Biochemist: This site mixes exposed isoleucines with charged side chains and backbone groups that need hydrogen bonds. How does a helical minibinder satisfy them all? The target is a DUF370 domain-containing protein from a Syntrophomonadaceae bacterium.

Target: MFLHLGSDNMITTDQIIAIINIDEIVNKSIQDIIDIGIVEKKVNQIVPKDKAKSLIITTDRIFLSPISSATLLKRAKQSHEGGNYDTSGKWI

Starting binder: SEEEEVEAFLESMKERFERFLRFMKRLLKRRAKGKSAEEIEAVIEEALEIVDDYLERARERSGGNLETLIDEFFKENAKVAEKLLKHMADFLEQ

Predicted structure:
């Protein structure tokens, strides 16, 4: 099951840790970790940092996306409710 | 049972956070000049405690209801992730 993050960037929803709103000023600690991740080539900048609306944390990398956190969360919940999740509590 | 489904969801979430923290540990090892391996392990163990506290609170707030737990996760995990990032950034500033 996939979530589209912008352009040709898609991830599987089972990798998602958090989708964070960065459309506003983020605290220094978050900015520092993003900057380190960029230097270490562990941040996929779908758009430049100053154009990004959301920060998507996954199990092994971080994405900077032009799509808002609210939109991405809505898509992720709709995919879950759309029959990709069984009653046993497991992602399909 | 729904309680088993809740526990399975929580276990899946814990596994995801553990993988993320292993990823973060690798970043810390490359950037935490002047920090020992023991100090890095300690900060990761502290981060794991933050995750465990969050998941336990989410279990309690869900009241054993899976839909409530999933909704809580989508609403609150950003705050938990921010707390984890702050914890590790504070470590690097020391």
């Amino acid at each position: 099951m996939f979530l589209h993050l912008g352009s040709d960037n898609m991830i599987t929803t089972d990798q998602i840790i958090a989708i964070i709103n960065i459309d506003e000023i983020v605290n220094k600690s978050i900015q520092d970790i993003i900057d380190i991740g960029i230097v270490e080539k562990k941040v996929n900048q779908i758009v430049p940092k100053d154009k990004a609306k959301s920060l998507i944390i996954t199990t092994d990398r971080i994405f900077l996306s032009p799509i808002s956190s609210a939109t991405l969360l809505k898509r992720a919940k709709q995919s879950h409710e759309g029959g990709n999740y069984d009653t046993s509590g497991k992602w399909i | 049972s729904e309680e088993e489904e809740v526990e399975a969801f929580l276990e899946s979430m814990k596994e995801r956070f553990e993988r993320f923290l292993r990823f973060m540990k690798r970043l810390l090892k490359r950037r935490a000049k002047g920090k020992s391996a023991e100090e890095i392990e300690a900060v990761i163990e502290e981060a794991l405690e933050i995750v465990d506290d969050y998941l336990e609170r989410a279990r309690e707030r869900s009241g054993g209801n899976l839909e409530t737990l999933i909704d809580e996760f989508f609403k609150e995990n950003a705050k938990v992730a921010e707390k984890l990032l702050k914890h590790m950034a504070d470590f690097l500033e020391q």

Structural biologist: Through its first and third helices. All structures and binding changes here are computed, with none confirmed by measurement. Each variant is compared with the parent sequence, the best design so far.

Biochemist: Does the binder attach better after E5Q+R19K+L27I?

Structural biologist: No, about as before in the prediction, so the parent stays. K19 keeps arginine's contact with target T59, while I27 only grazes target E40, where leucine rested. Position 5 makes no lasting contact.

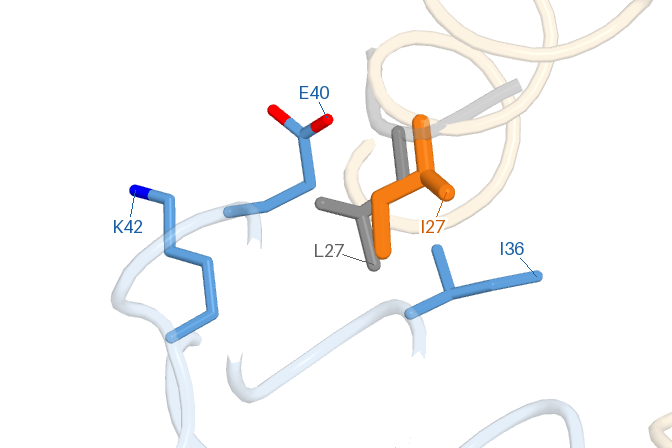
L27I near target I36, E40 and K42, with the old side chain gray, the new orange and target residues blue. These views use one predicted model apiece and draw its polar contacts as dashes; the text goes by what most predictions agree on, which may be fewer bonds.

Biochemist: Does binding rise after R31Q+A81M?

Structural biologist: No, predicted binding stays flat, and neither is kept. Q31 replaces a salt bridge to target E40 with a hydrogen bond. M81 fills in against target I17, A18, I20 and I57, but contacts disappear elsewhere.

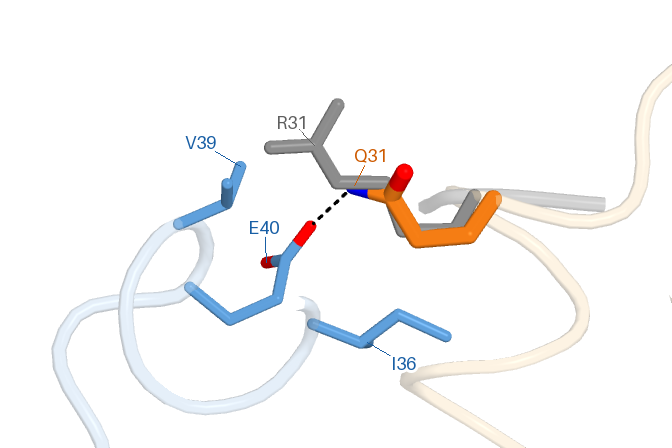
R31Q near target I36, V39 and E40.

Biochemist: Does A8R+F17A+I70L+K86L improve affinity?

Structural biologist: No, predicted affinity is poorer. A17 abandons target I17, and L70 loses target H80. That lost packing may outweigh R8's new backbone hydrogen bond and L86's move from target S29 to I30.

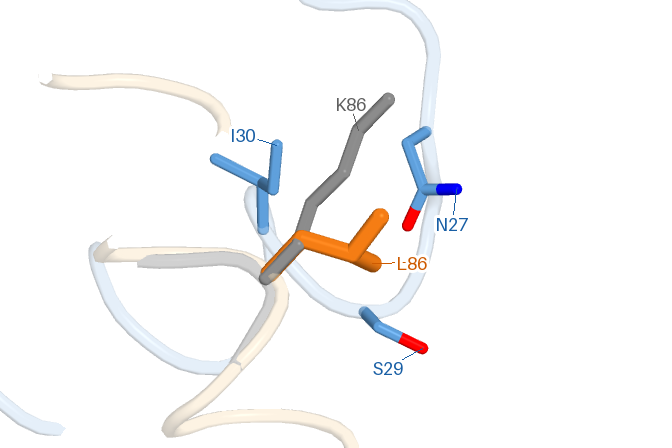
K86L near target N27, S29 and I30.

Biochemist: Describe how E5S+A8R+M13F+R30Y binds.

Structural biologist: Much like the parent in the model, so we leave it. Y30 lies against target E40 without arginine's salt bridge, suggesting that charge pair is dispensable. The other three contribute little contact.

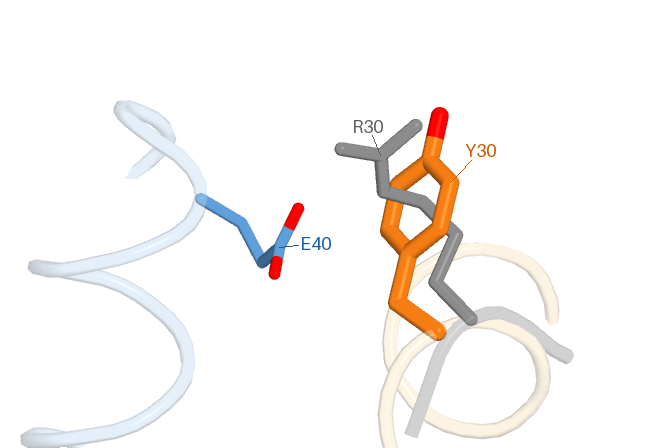
R30Y beside target E40.

Biochemist: Should I worry that M13Y+F73Y+E93R wrecks binding?

Structural biologist: No, it should enhance binding, and becomes the parent. Y13 settles against target W91, which methionine only brushed. Y73's added hydroxyl bonds to the target's I17 backbone. R93 gives up a salt bridge with target K28 but removes a negative charge near D32. Any of these could contribute.

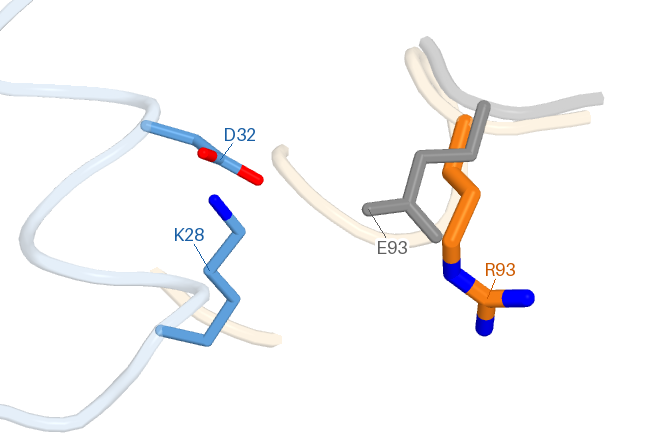
E93R near target K28 and D32.

Biochemist: True or false: R31Q+F74Y weakens binding.

Structural biologist: False; predicted binding barely shifts, and the parent stands. Q31 again hydrogen-bonds to target E40. Y74 keeps target W91 but leaves L73, A76, K77 and H80.

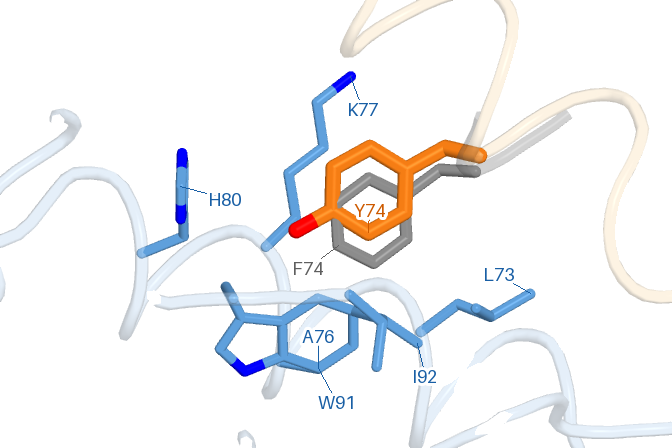
F74Y with target L73, A76, K77, H80, W91 and I92.

Biochemist: Does F20P+K86E+L92F attach better?

Structural biologist: No, it is predicted to attach far less well. Proline loses F20's hold on target I17 and I57 and lacks the amide hydrogen a helix needs, making it the likeliest cause. E86's hydrogen bond to target N27 and F92's contact with I36 do not compensate.

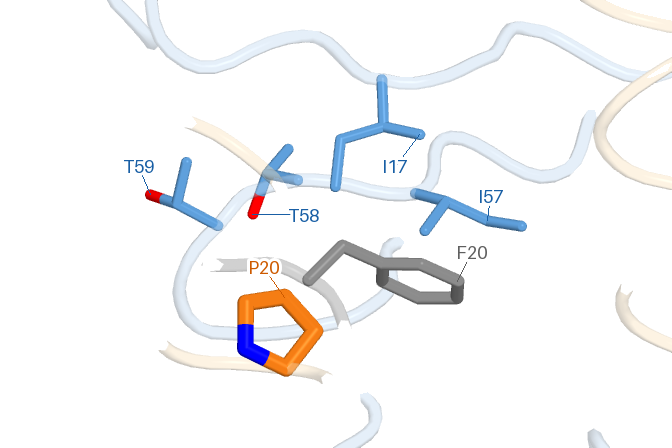
F20P near target I17, I57, T58 and T59.

Biochemist: Does binding rise with R16E+F20L+R30I?

Structural biologist: No, predicted binding falls sharply, and no reliable bound arrangement emerges. The parent's R16 bonds to the target's D14 backbone, F20 covers target I17 and I57, and R30 pairs with target E40. Glutamate might be repelled by D14, but all three contacts are disturbed together.

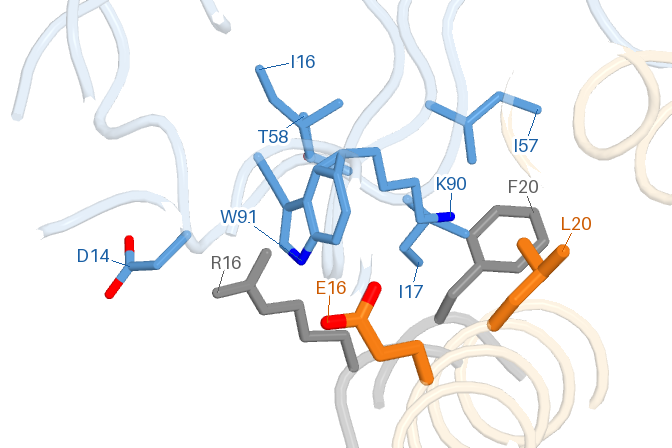
R16E and F20L with target residues including D14, I17 and I57.

Biochemist: Does F23Y+D71N+F74L give better affinity?

Structural biologist: No, expected affinity is about equal, so none is retained. Y23 adds a hydrogen bond to the target's K42 backbone. Meanwhile N71 loses the salt bridge to target K77, and L74 exchanges phenylalanine's broad contact for target I92. Gains and losses may cancel.

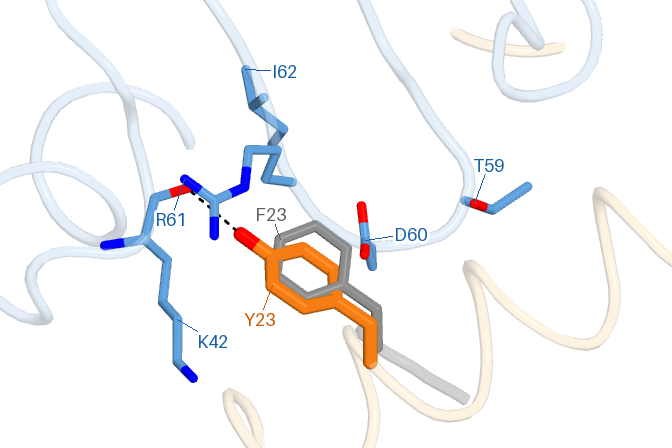
F23Y near target K42, T59, D60, R61 and I62.

Biochemist: How does F9I+R16Q+F17Y bind?

Structural biologist: Like the parent, computationally, and it is not adopted. Q16 preserves the bond to the target's D14 backbone, so that bond needs no positive charge. Y17 still meets target I17, while I9 shifts from target W91 to S88 and G89.

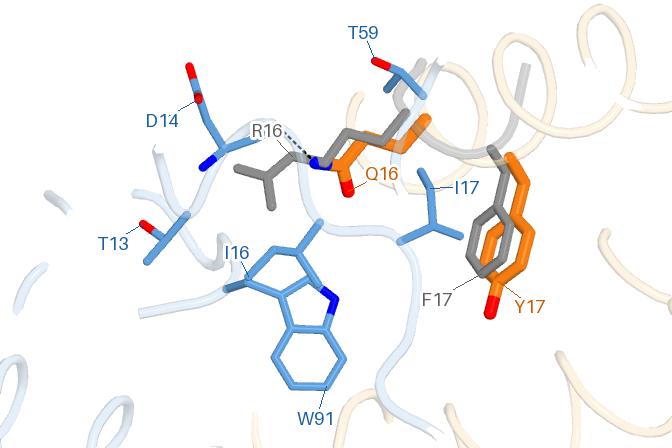
R16Q and F17Y with target residues including D14, I17 and T59.

Biochemist: I'm worried about E18A+R31Q+A58V. Should I be?

Structural biologist: No, binding is predicted to improve, giving a new parent. Q31 hydrogen-bonds to target E40, as in the earlier neutral variants, and positions 18 and 58 make no stable target contact. Binder Y13 gains a hydrogen bond to target H80, but the substituted residues' own contacts don't explain the improvement.

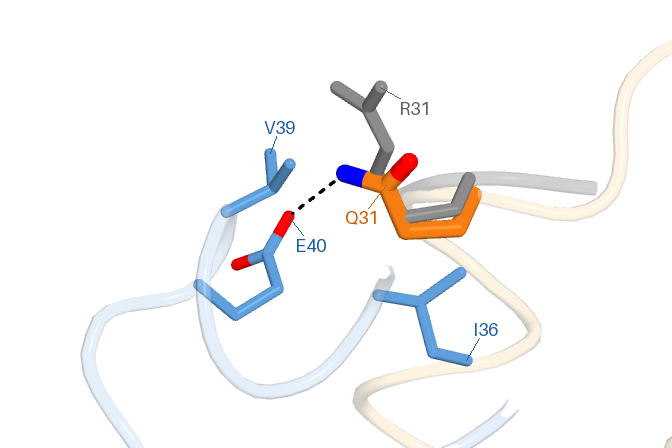
R31Q beside target I36, V39 and E40.

Biochemist: True or false: F23L+L92E makes a weaker binder.

Structural biologist: True, much weaker in the prediction. L23 keeps target K42 and D60 but loses R61. E92 puts a carboxylate near target D32, where leucine skimmed I33 and I36. Lost packing and repulsion are both plausible causes.

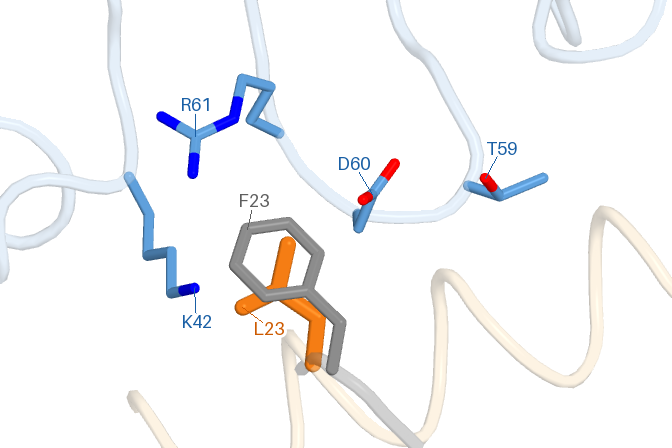
F23L near target K42, T59, D60 and R61.

Biochemist: Does Y13R+F17T+R30Q+L85F attach better?

Structural biologist: No, far less well in the model. R13 trades target H80 for the I16 backbone, T17 hardly reaches target I17, and Q30 loses the salt bridge to target E40. F85 adds target I30, yet the two lost aromatic contacts probably matter more.

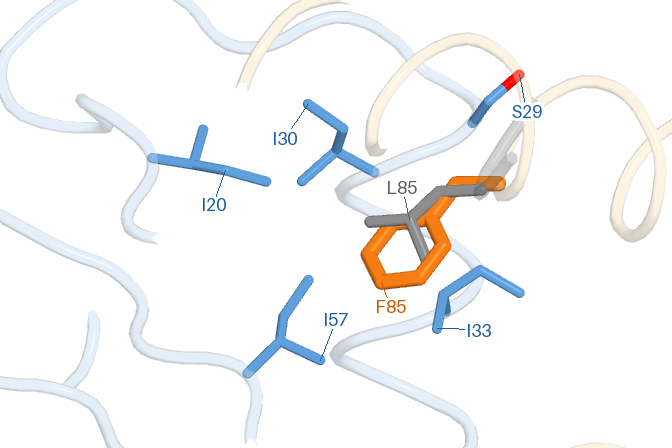
L85F among target I20, S29, I30, I33 and I57.

Biochemist: Does binding rise after L27I+A89Q?

Structural biologist: No, computed binding falls steeply. I27 again loosens contact with target E40, though an earlier variant tolerated that. Suspicion therefore falls on Q89, which bonds to target D32 but forfeits alanine's close fit against S29 and I33.

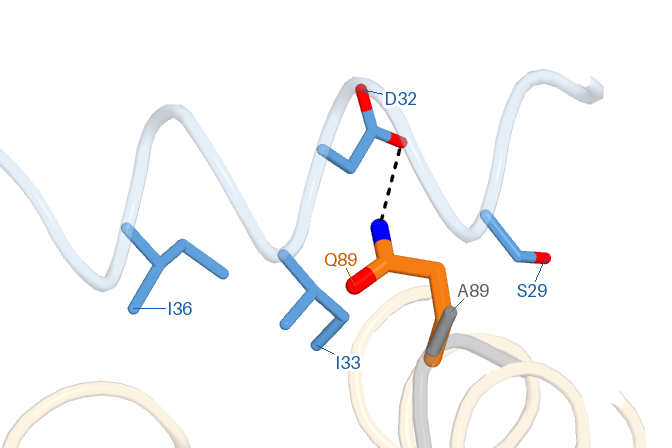
A89Q near target S29, D32, I33 and I36.

Biochemist: Does R16H+R19N+Q31H improve affinity?

Structural biologist: No, modelled affinity is poorer. Arginine bonded to the target backbone at T13, D14 and I16; H16 reaches only D14. Shorter N19 scarcely meets target T59, while H31 preserves glutamine's contacts. Reduced reach at 16 and 19 may be the cost.

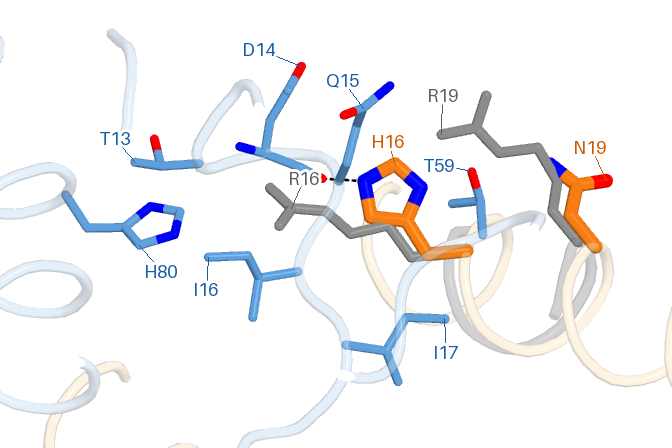
R16H and R19N near target residues including T13, D14, I16 and T59.

Biochemist: Describe how S12D+L66Y+F74Y+K86E binds.

Structural biologist: More tightly, by prediction, and it becomes the parent. This time Y74 keeps target L73, A76, K77 and H80 and adds a hydrogen bond to H80. E86 bonds to target N27, Y66 brushes H80, and D12 has no steady partner. F74Y and K86E each appeared before without a gain, so context seems important.

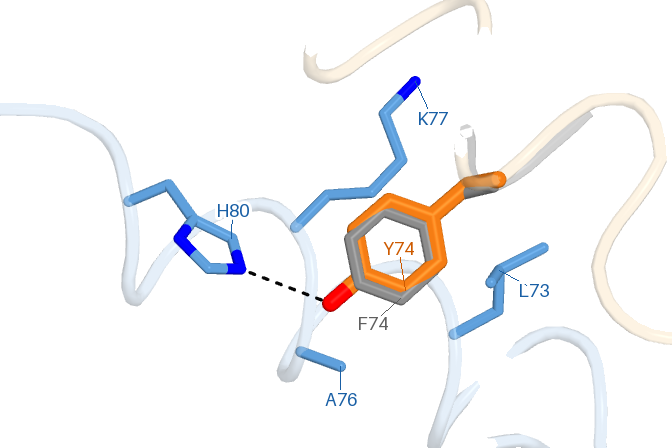
F74Y against target L73, A76, K77 and H80.

Biochemist: Should I fear E5Q+A81M?

Structural biologist: Yes, binding is predicted to worsen. Q5 has no partner. M81 meets target A18 instead of I20, and binder Y13 loses target H80. Methionine was tolerated earlier, so its bulk may suit this parent's fit less well.

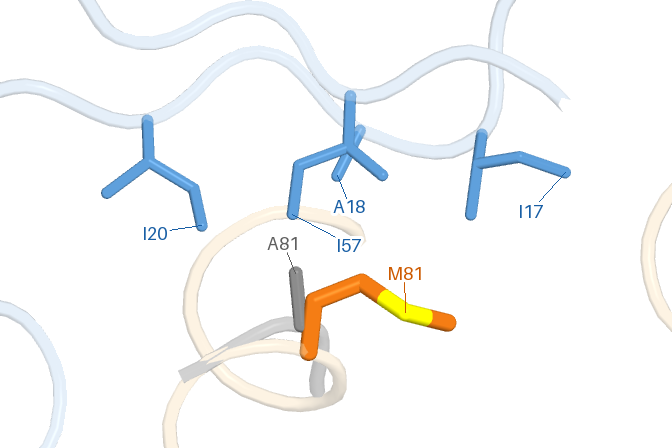
A81M near target I17, A18, I20 and I57.

Biochemist: True or false: E5Q+F23M weakens binding.

Structural biologist: False, it is predicted to bind more strongly and becomes the parent. M23 retains target K42, D60 and R61, while binder F20 gains target I62. Since Q5 still makes no steady contact, flexible methionine is the likelier contributor, though it is never tested alone.

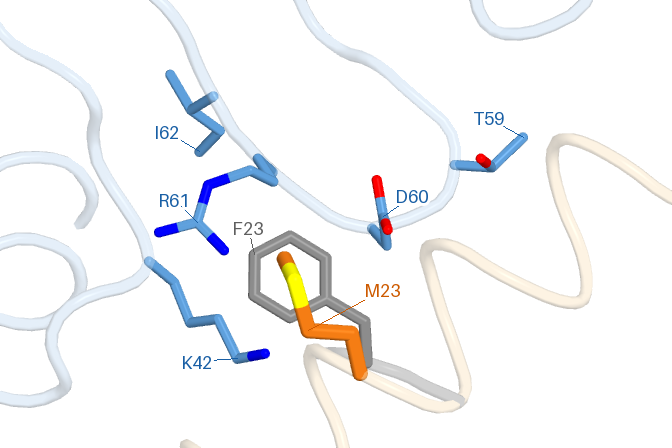
F23M near target K42, T59, D60, R61 and I62.

Biochemist: Which design is best overall?

Structural biologist: That one, with far better predicted binding than the start and a confidently modelled interface. It carries M13Y+F73Y+E93R, E18A+R31Q+A58V, S12D+L66Y+F74Y+K86E and E5Q+F23M.

Final binder: SEEEQVEAFLEDYKERFARFLRMMKRLLKRQAKGKSAEEIEAVIEEALEIVDDYLERVRERSGGNYETLIDEYYKENAKVAEKLLEHMADFLRQ

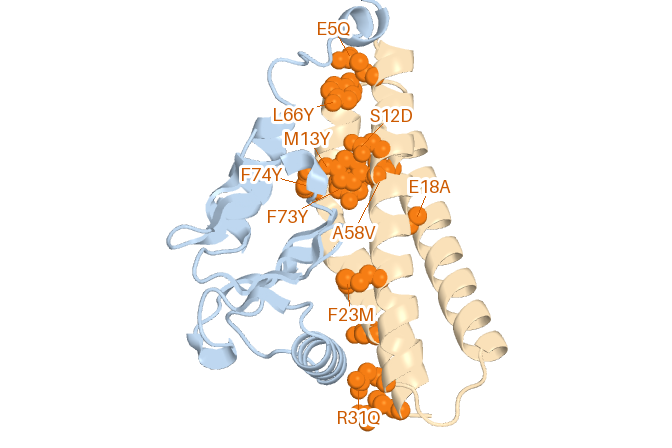
The final complex, with the target pale blue, the binder pale orange and side chains differing from the start as orange spheres.

Biochemist: So what does this target want?

Structural biologist: The predictions favor aromatic rings at binder positions 17 and 20 over target I17, with F20 also covering I57 and I62. They favor methionine at 23 along target K42, D60 and R61, and L85 with small A89 against target I33, while small A81 meets target I20.

For polar partners, they favor binder R16, Y73 and N77 on the target backbone between T13 and I17, and tyrosines at 13 and 74 beside target H80. Binder R19 serves target T59, R30 and Q31 serve E40, and E86 serves N27.

They disfavor variants that shrink binder positions 17 or 20, enlarge 89, or put acids at 16 or 92 near target aspartates. Because these substitutions come in groups, each preference remains an inference, and an extra hydrogen bond seems a poor exchange for lost hydrophobic packing.